# Reading the interface between a nanobody and a Pseudomonadaceae tail protein

The target is a tail protein from Pseudomonadaceae, or possibly one domain of it: MHASTSDKPLKVLTPVLAGSLRAFNDAARMLRRLEVRLNHFDPTGNRLTIDADSGRRLLQHRLVDGFTRSASAGSTKYTVQFMGVTLEWREAISYTRPEEWATTQH

The starting binder is a nanobody, numbered sequentially rather than by an antibody scheme: QVQLVETGGGLVQPGGSLRLSCTASGFTSTPVIEYWVRQAPGKGLEWLSGINPLWDLTSYARSVKGRFTISRDNAKNTLYLQMNSLQPDDTAVYFCVKDVFDRRLGKGFDYWGQGTQVTVSS

Here is the predicted structure of the unmutated complex.
């Protein structure tokens, strides 16, 4: 169309990154409206880290999909999908009496 | 009128430092996360850093972690990027990005500044 006027490099938005930032901001805005605290964010990796209380609340209200969980030394990592973004959080593993007091809080 | 103005770019020798500023005006909502991104000649956009102004939470891409520092001055409504140990491959146009929610349209928009050129050359 106007190729003769654009011999110099054009400012080109990479569709993948531009789309990822849009989706990332939309998810982050909704999480703020849901009073979810962010602990870390990684737009390149498409990940948000949230606090455990918020993660449990999102699961309880069925606001997220794709739940997974993995164990590591001293904690369990939870991962869900929310508005096209990966949310993660960790919960500590309790060392109190397992069957009776696994859910006991102080 | 919503405006984002980036300043502080220029020509610098390898190993040098620059501080970029992004002054915002006309914004009616608090952004959730504010970003710095760059575009090298002939390349796509690269995310560099972000800050959540509510909790002063910051994050950095691996390519700049340890060399660049994002910060805000809330009184001046200005976002900063302190760039140290600059190298020739840091040459790019640098943009700040802020989100705005439009209540009338019920949707969010990303606003980008015009960009500021940083050139690292011996």
């Amino acid at each position: 169309m106007h190729a003769s006027t654009s011999d110099k490099p054009l400012k080109v938005l990479t569709p993948v990154l531009a789309g990822s930032l849009r989706a990332f901001n939309d998810a982050a805005r909704m999480l703020r409206r849901l009073e979810v605290r962010l602990n870390h964010f990684d737009p390149t990796g498409n990940r948000l880290t949230i606090d455990a209380d918020s993660g449990r609340r999102l699961l309880q209200h069925r606001l997220v999909d794709g739940f997974t969980r993995s164990a590591s030394a001293g904690s369990t990592k939870y991962t869900v999908q929310f508005m096209g973004v990966t949310l993660e959080w960790r919960e500590a593993i309790s060392y109190t009496r397992p069957e009776e007091w696994a859910t006991t809080q102080h | 009128q919503v405006q984002l103005v980036e300043t502080g770019g220029g020509l610098v020798q390898p190993g040098g430092s620059l501080r970029l500023s992004c002054t915002a005006s006309g914004f009616t909502s608090t952004p959730v996360i504010e970003y710095w991104v760059r575009q090298a000649p002939g390349k796509g956009l690269e995310w560099l850093s972000g800050i959540n102004p509510l909790w002063d939470l910051t994050s950095y891409a691996r390519s700049v972690k340890g060399r660049f520092t994002i910060s805000r001055d809330n009184a001046k409504n200005t976002l900063y990027l302190q760039m140290n140990s600059l190298q020739p491959d840091d040459t790019a146009v640098y943009f700040c990005v802020k989100d705005v929610f439009d209540r009338r349209l019920g949707k969010g928009f990303d606003y980008w500044g015009q960009g500021t050129q940083v050139t690292v050359s011996s």

Every structure and binding outcome here is computed, not measured.

## 1. Ile33→Tyr

The starting nanobody is the first template, and its Ile33, in CDR1, rests against the target's Phe24 and Phe41. After Ile33→Tyr, predicted binding is greatly reduced. The variant has no reliable pose, so the reason is a guess: tyrosine's polar hydroxyl may be hard to accommodate against this hydrophobic patch.

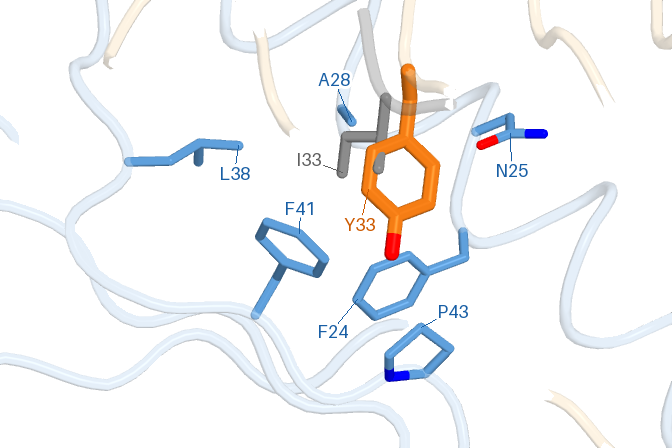
Ile33→Tyr laid onto the template's pose, with the old side chain gray, the new one orange and target residues, including Phe24 and Phe41, blue. Here and below, any dashes link polar atoms that lie close in one sampled model; the text counts only contacts that most of the models share.

## 2. Asp110→Thr

Asp110, in CDR3, forms a salt bridge with the target's Arg22 and a hydrogen bond to its Asn25. Where Asp110→Thr is made, predicted affinity falls steeply. No trustworthy complex emerges. Threonine can still hydrogen-bond, but it lacks the negative charge that probably suits this spot beside an arginine.

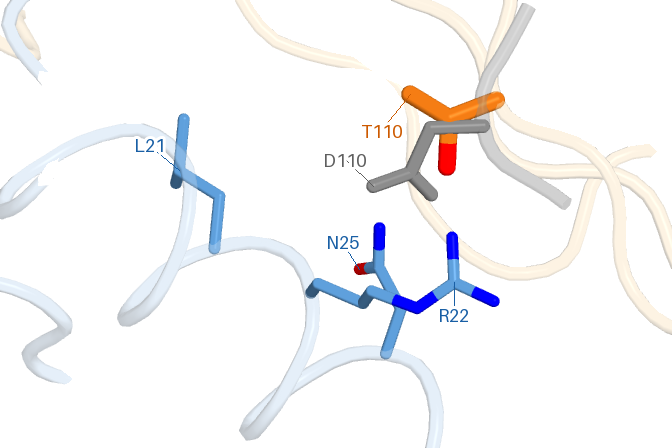
Asp110→Thr beside the target's Leu21, Arg22 and Asn25.

## 3. Val32→Tyr

Val32, in CDR1, lies against Ala28 and Arg29 on a target helix. Val32→Tyr is evaluated for its effect on binding, and the computed call is unfavorable. The tyrosine keeps Arg29 and trades Ala28 for the target's Arg32. The binder's Trp55 also reaches Arg32, and its Ser59 hydrogen-bonds to target His40, so the contacts do not readily explain the decline.

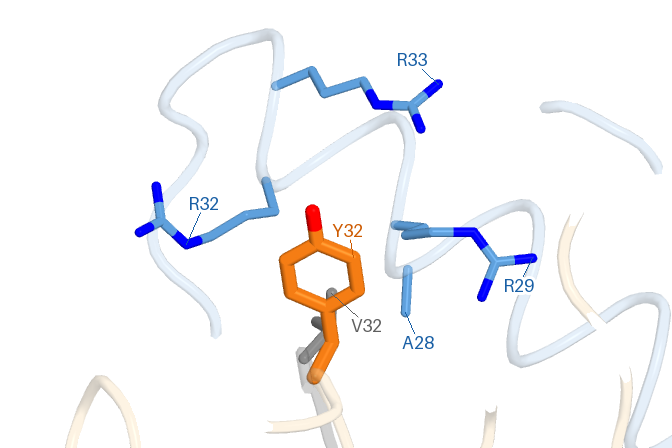
Val32→Tyr with the target's Ala28, Arg29 and Arg32.

## 4. Trp55→Asp

Trp55, in CDR2, leans on Arg37 in a target loop. Modelled binding after Trp55→Asp is much weaker, and the nanobody cannot be placed with confidence. A small carboxylate might seem a natural partner for arginine, but the broad face of the indole ring is probably worth more here.

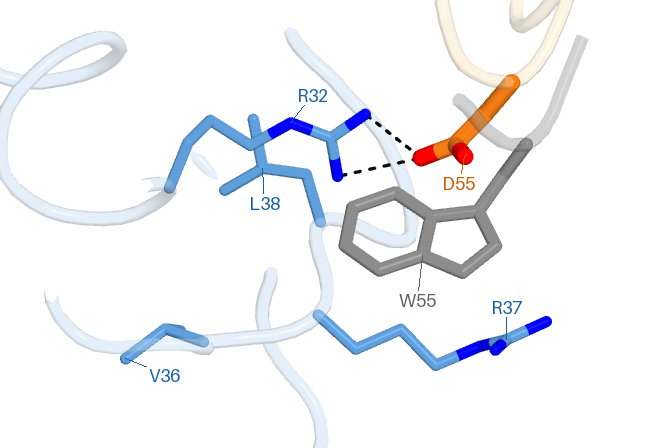
Trp55→Asp near the target's Arg32, Val36, Arg37 and Leu38.

## 5. Pro53→Leu

Pro53, in CDR2, makes no lasting contact with the target. With Pro53→Leu, predicted affinity climbs, and this variant becomes the template.

Leucine makes no lasting contact either, but the pose changes. The binder's Ile33 moves from target Phe41 to Asn25, its Asn52 picks up Phe41, and its Leu54 meets target Arg29, while its Val32 draws back from Ala28 and Arg29. The benefit is probably indirect: removing proline's backbone restraint may let the loop settle differently.

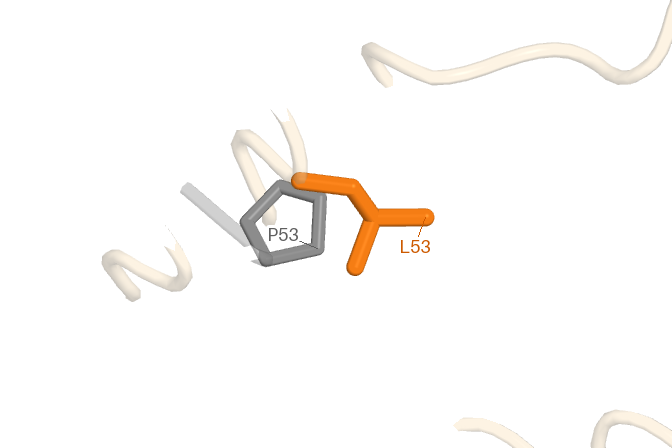
Pro53→Leu, with no target residue near enough to draw.

## 6. Leu57→Phe

Leu57, in CDR2, nestles against the target's Leu38, Asn39 and Phe41, where a loop runs into a strand. For Leu57→Phe, the computed verdict is strongly unfavorable. No dependable pose is found. Both side chains are hydrophobic, which suggests that shape matters and that a rigid ring fits poorly in leucine's place.

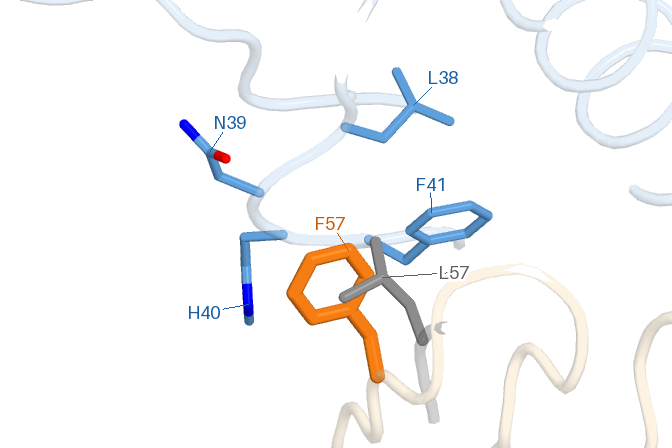
Leu57→Phe against the target's Leu38, Asn39, His40 and Phe41.

## 7. Asp110→Tyr

In the current template, Asp110 still pairs with the target's Arg22. Binding after Asp110→Tyr is predicted to be far weaker. In a shifted pose, the tyrosine lies on target Leu21 and Arg22 and hydrogen-bonds to Asn25 and the Arg22 backbone, while the binder's Asp99 loses a backbone hydrogen bond to target Arg29. The added contacts apparently cannot make up for the lost charge and the rearrangement.

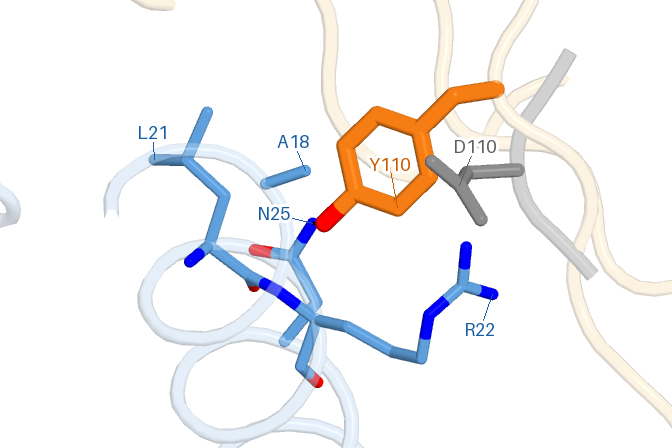
Asp110→Tyr among the target's Ala18, Leu21, Arg22 and Asn25.

## 8. Trp55→Val

The binder's Trp55 now spans the target's Ala28, Leu31, Arg32 and Leu38 and hydrogen-bonds to the backbone of its Val36. Where Trp55→Val is made, expected affinity drops sharply, leaving no convincing pose. Valine is hydrophobic, but it is probably too small to fill this site, and its side chain cannot donate the hydrogen bond.

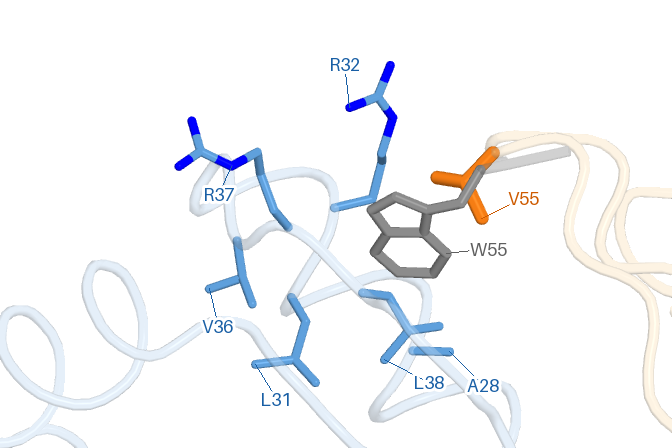
Trp55→Val laid onto the template's pose, near the target's Ala28, Leu31, Arg32, Val36 and Leu38.

## 9. Ile33→Phe

The template's Ile33 touches the target's Asn25. Ile33→Phe is assessed, and the predicted effect on binding is favorable, so the mutation joins Leu53 in the template.

The ring keeps Asn25 and extends to target Ala28, although the binder's Asp99 loses its backbone hydrogen bond to target Arg29. Broader coverage of the helix is the likely gain. Tyrosine may have failed here because of its hydroxyl, but it was tried before the pose changed, so the comparison is imperfect.

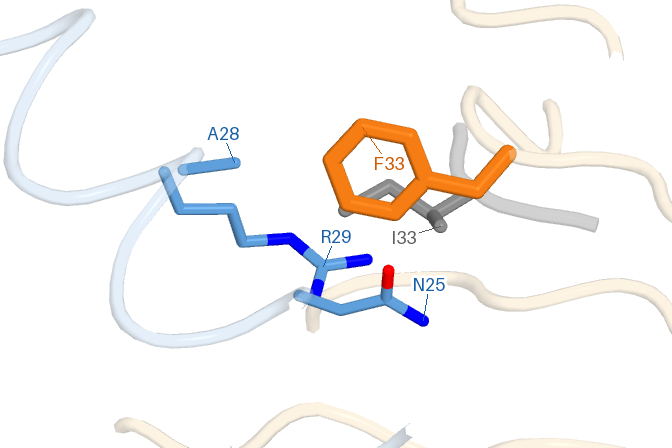
Ile33→Phe facing the target's Asn25, Ala28 and Arg29.

## 10. Phe33→Met

The binder's Phe33 covers the target's Asn25 and Ala28. After Phe33→Met, computed binding is greatly reduced. Methionine holds on to Asn25 but lets go of Ala28, suggesting that a flexible chain is a poor substitute for a flat ring against this helix.

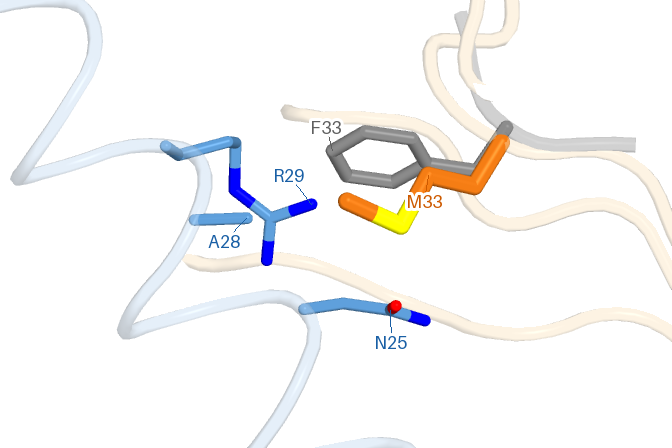
Phe33→Met with the target's Asn25, Ala28 and Arg29.

## 11. Val32→Asp, Trp55→Leu and Asp99→Trp

The binder's Val32 only grazes target Arg29, and its Trp55 sits between the target's helix and the Val36 loop. Asp99, in CDR3, hydrogen-bonds to target Asn25 and forms a salt bridge with Arg29. With Val32→Asp, Trp55→Leu and Asp99→Trp together, predicted affinity plunges.

The complex cannot be modelled reliably. Losing either the indole or the salt bridge could be costly, but no single mutation can be assigned the blame.

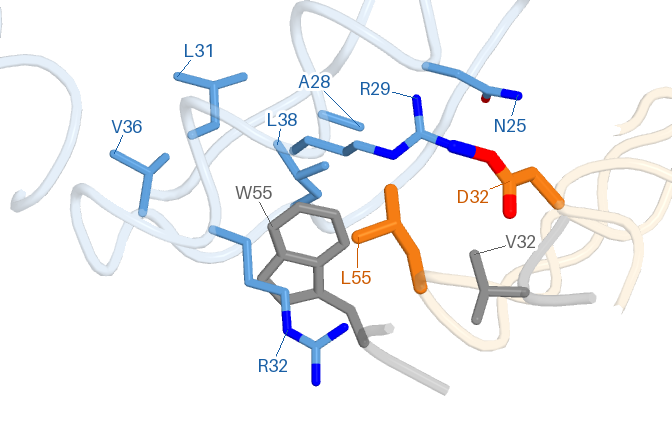
Trp55→Leu and Val32→Asp near the target's Ala28, Arg29, Leu31, Arg32 and Leu38.

## 12. Gly50→Leu

Gly50, in CDR2, just brushes the target's Phe41. The computed call on Gly50→Leu is strongly unfavorable. Leucine does press against Phe41, but the nanobody shifts: its Tyr35 loses both packing and a hydrogen bond with target Asn25, and its Trp55 leaves target Leu31. The new side chain may act as a wedge where glycine allows a close approach.

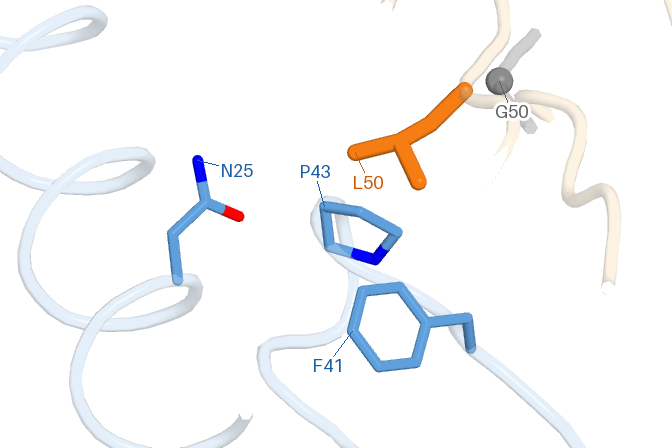
Gly50→Leu beside the target's Asn25, Phe41 and Pro43.

## 13. Phe33→Val

The template still has Phe33 against the target's Asn25 and Ala28. Predicted binding after Phe33→Val is reduced. Valine reaches only Asn25, and the pose moves, separating the binder's Tyr35 from Asn25 and breaking the salt bridge from its Asp99 to target Arg29. The ring may help keep these residues aligned, though the contacts do not explain why valine costs less than methionine.

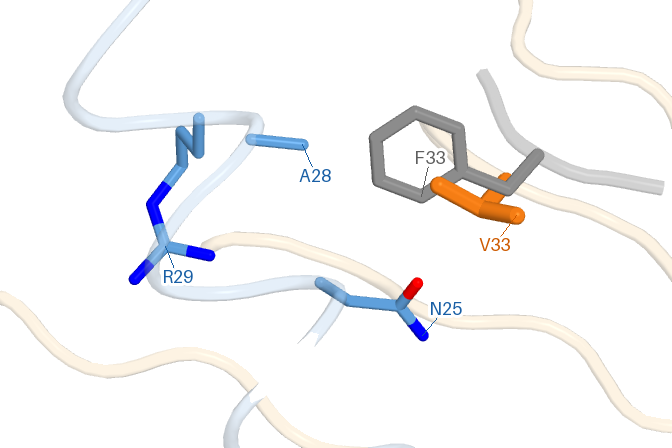
Phe33→Val next to the target's Asn25, Ala28 and Arg29.

## 14. Ser59→Leu

Ser59, in CDR2, touches the target's Phe41 and hydrogen-bonds to its backbone. Where Ser59→Leu is made, modelled affinity falls a long way, and the pose becomes uncertain. Leucine has no hydroxyl to offer the strand, and its bulk may crowd a site suited to a small polar residue.

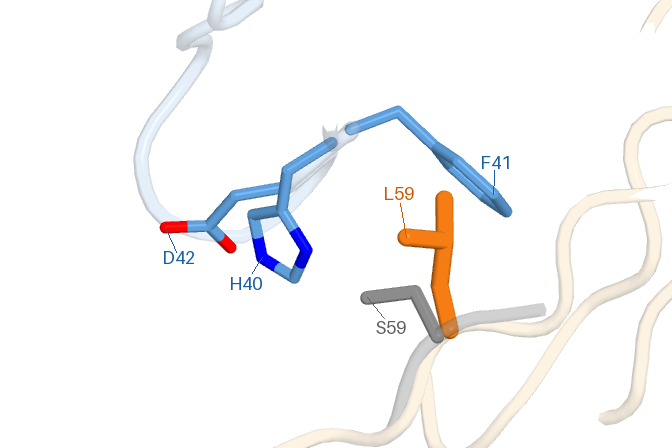
Ser59→Leu laid onto the template's pose, by the target's His40, Phe41 and Asp42.

## 15. Val32→Phe, Leu54→Gly and Lys107→Arg

The binder's Val32 skims target Arg29, Leu54 in CDR2 rests on target Arg32, and Lys107 in CDR3 has no stable partner. Val32→Phe, Leu54→Gly and Lys107→Arg are evaluated together, and the predicted effect is favorable. All three enter the template.

Phe32 spreads over the target's Ala28, Arg29 and Arg32, and the Gly54 backbone hydrogen-bonds to Arg32. The binder's Phe33 adds target Phe24 and Phe41, and its Tyr35 adds target Pro43. On the other hand, Arg107 sits near the like-charged target Arg22, and the binder's Asp99 loses its hydrogen bond to target Asn25. Wider aromatic packing plausibly outweighs these costs, but the mutations cannot be credited separately.

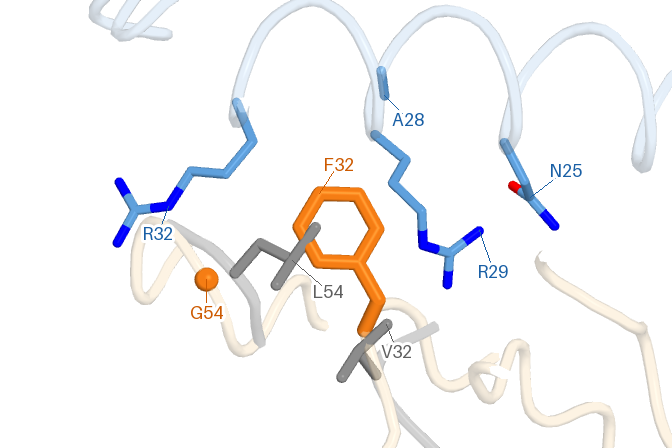
Val32→Phe and Leu54→Gly with the target's Asn25, Ala28, Arg29 and Arg32.

## 16. Gly54→Trp

The binder's Gly54 meets target Arg32 through a backbone hydrogen bond. After Gly54→Trp, predicted binding is about the same, and the template keeps glycine. Tryptophan lies against Arg32 instead, while the binder's Phe33 loses target Phe24. The gains and losses may roughly cancel, which suggests room for very different side chains here.

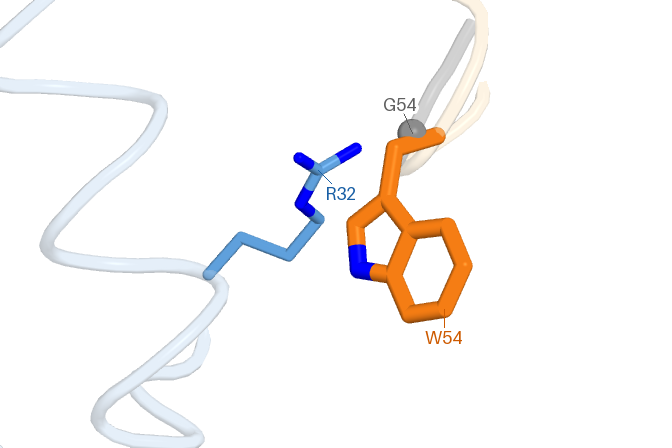
Gly54→Trp beside the target's Arg32.

## 17. Phe32→Val, Arg103→Pro and Gly108→Asp

The binder's Phe32 covers target Ala28, Arg29 and Arg32. In CDR3, Arg103 has no persistent contact, and Gly108 lightly touches target Arg22 and Arg29. With Phe32→Val, Arg103→Pro and Gly108→Asp, expected affinity drops steeply.

In an altered pose, Val32 hardly reaches the target and Pro103 stays unengaged. Asp108 gains a salt bridge with Arg29 and a backbone hydrogen bond to Arg22, but approaches the target's negative Asp26. Lost ring packing, charge repulsion and a stiffened loop could each contribute.

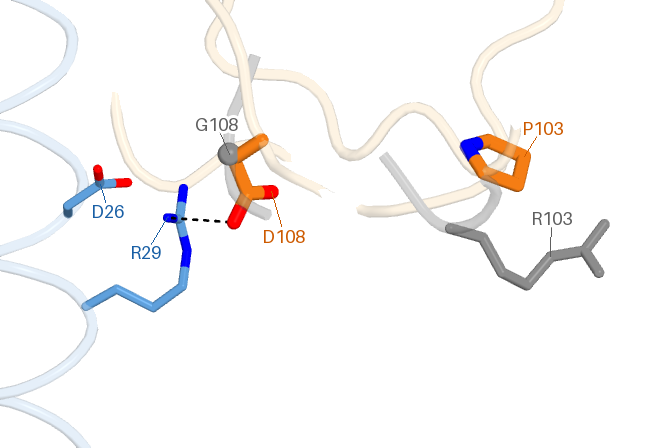
Gly108→Asp and Arg103→Pro, with the template laid onto the new pose and the target's Asp26 and Arg29 drawn.

## 18. Thr30→Glu, Trp55→Gly and Asp110→Phe

Thr30, in CDR1, now has no regular partner. The binder's Trp55 still bridges the target's helix and loop, and its Asp110 hydrogen-bonds to target Asn25. For Thr30→Glu, Trp55→Gly and Asp110→Phe together, the computed call is strongly unfavorable.

The pose shifts, and neither Glu30 nor Gly55 engages the target, while Phe110 lies across target Leu13, Leu21, Arg22 and Asn25. Earlier variants make positions 55 and 110 the likely culprits, although this one cannot separate them.

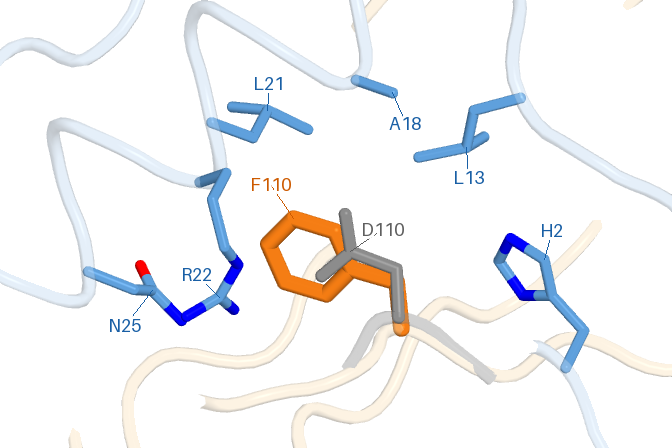
Asp110→Phe, with the template laid onto the new pose, near the target's Leu13, Leu21, Arg22 and Asn25.

## What this target wants from a binder

The best design is variant 15, which carries Val32→Phe, Ile33→Phe, Pro53→Leu, Leu54→Gly and Lys107→Arg. It is predicted to bind far better than the starting nanobody, with a confidently modelled interface.

Its sequence is: QVQLVETGGGLVQPGGSLRLSCTASGFTSTPFFEYWVRQAPGKGLEWLSGINLGWDLTSYARSVKGRFTISRDNAKNTLYLQMNSLQPDDTAVYFCVKDVFDRRLGRGFDYWGQGTQVTVSS

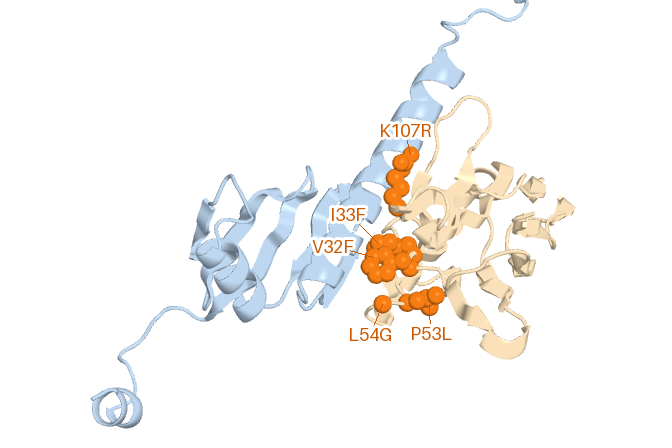
The whole final complex, with the target pale blue, the binder pale orange and the side chains that differ from the start as orange spheres.

The predictions favor aromatic coverage of the target's helix from Phe24 to Arg32. On the binder, that means phenylalanine at 33, probably another at 32, and tryptophan at 55, which also hydrogen-bonds to the neighboring target loop. Around the target's Phe41, they favor a close fit, with the binder keeping Gly50, Leu57 and the hydroxyl of Ser59.

They also favor retaining the binder's polar residues around target Asn25: Tyr35 and Asp110 as hydrogen-bond partners, and Asp99 paired with target Arg29, although of these only Asp110 is tested alone. The framework's Leu45, Trp47 and Trp112 supply further hydrophobic contact in the model. Leucine is preferred to proline at binder position 53, apparently through its effect on the loop, and position 54 is tolerant.

The changes to avoid, on these predictions, are shrinking the binder's Phe33 or Trp55, enlarging its Gly50, Leu57 or Ser59, and trading the charge of Asp110 for extra packing.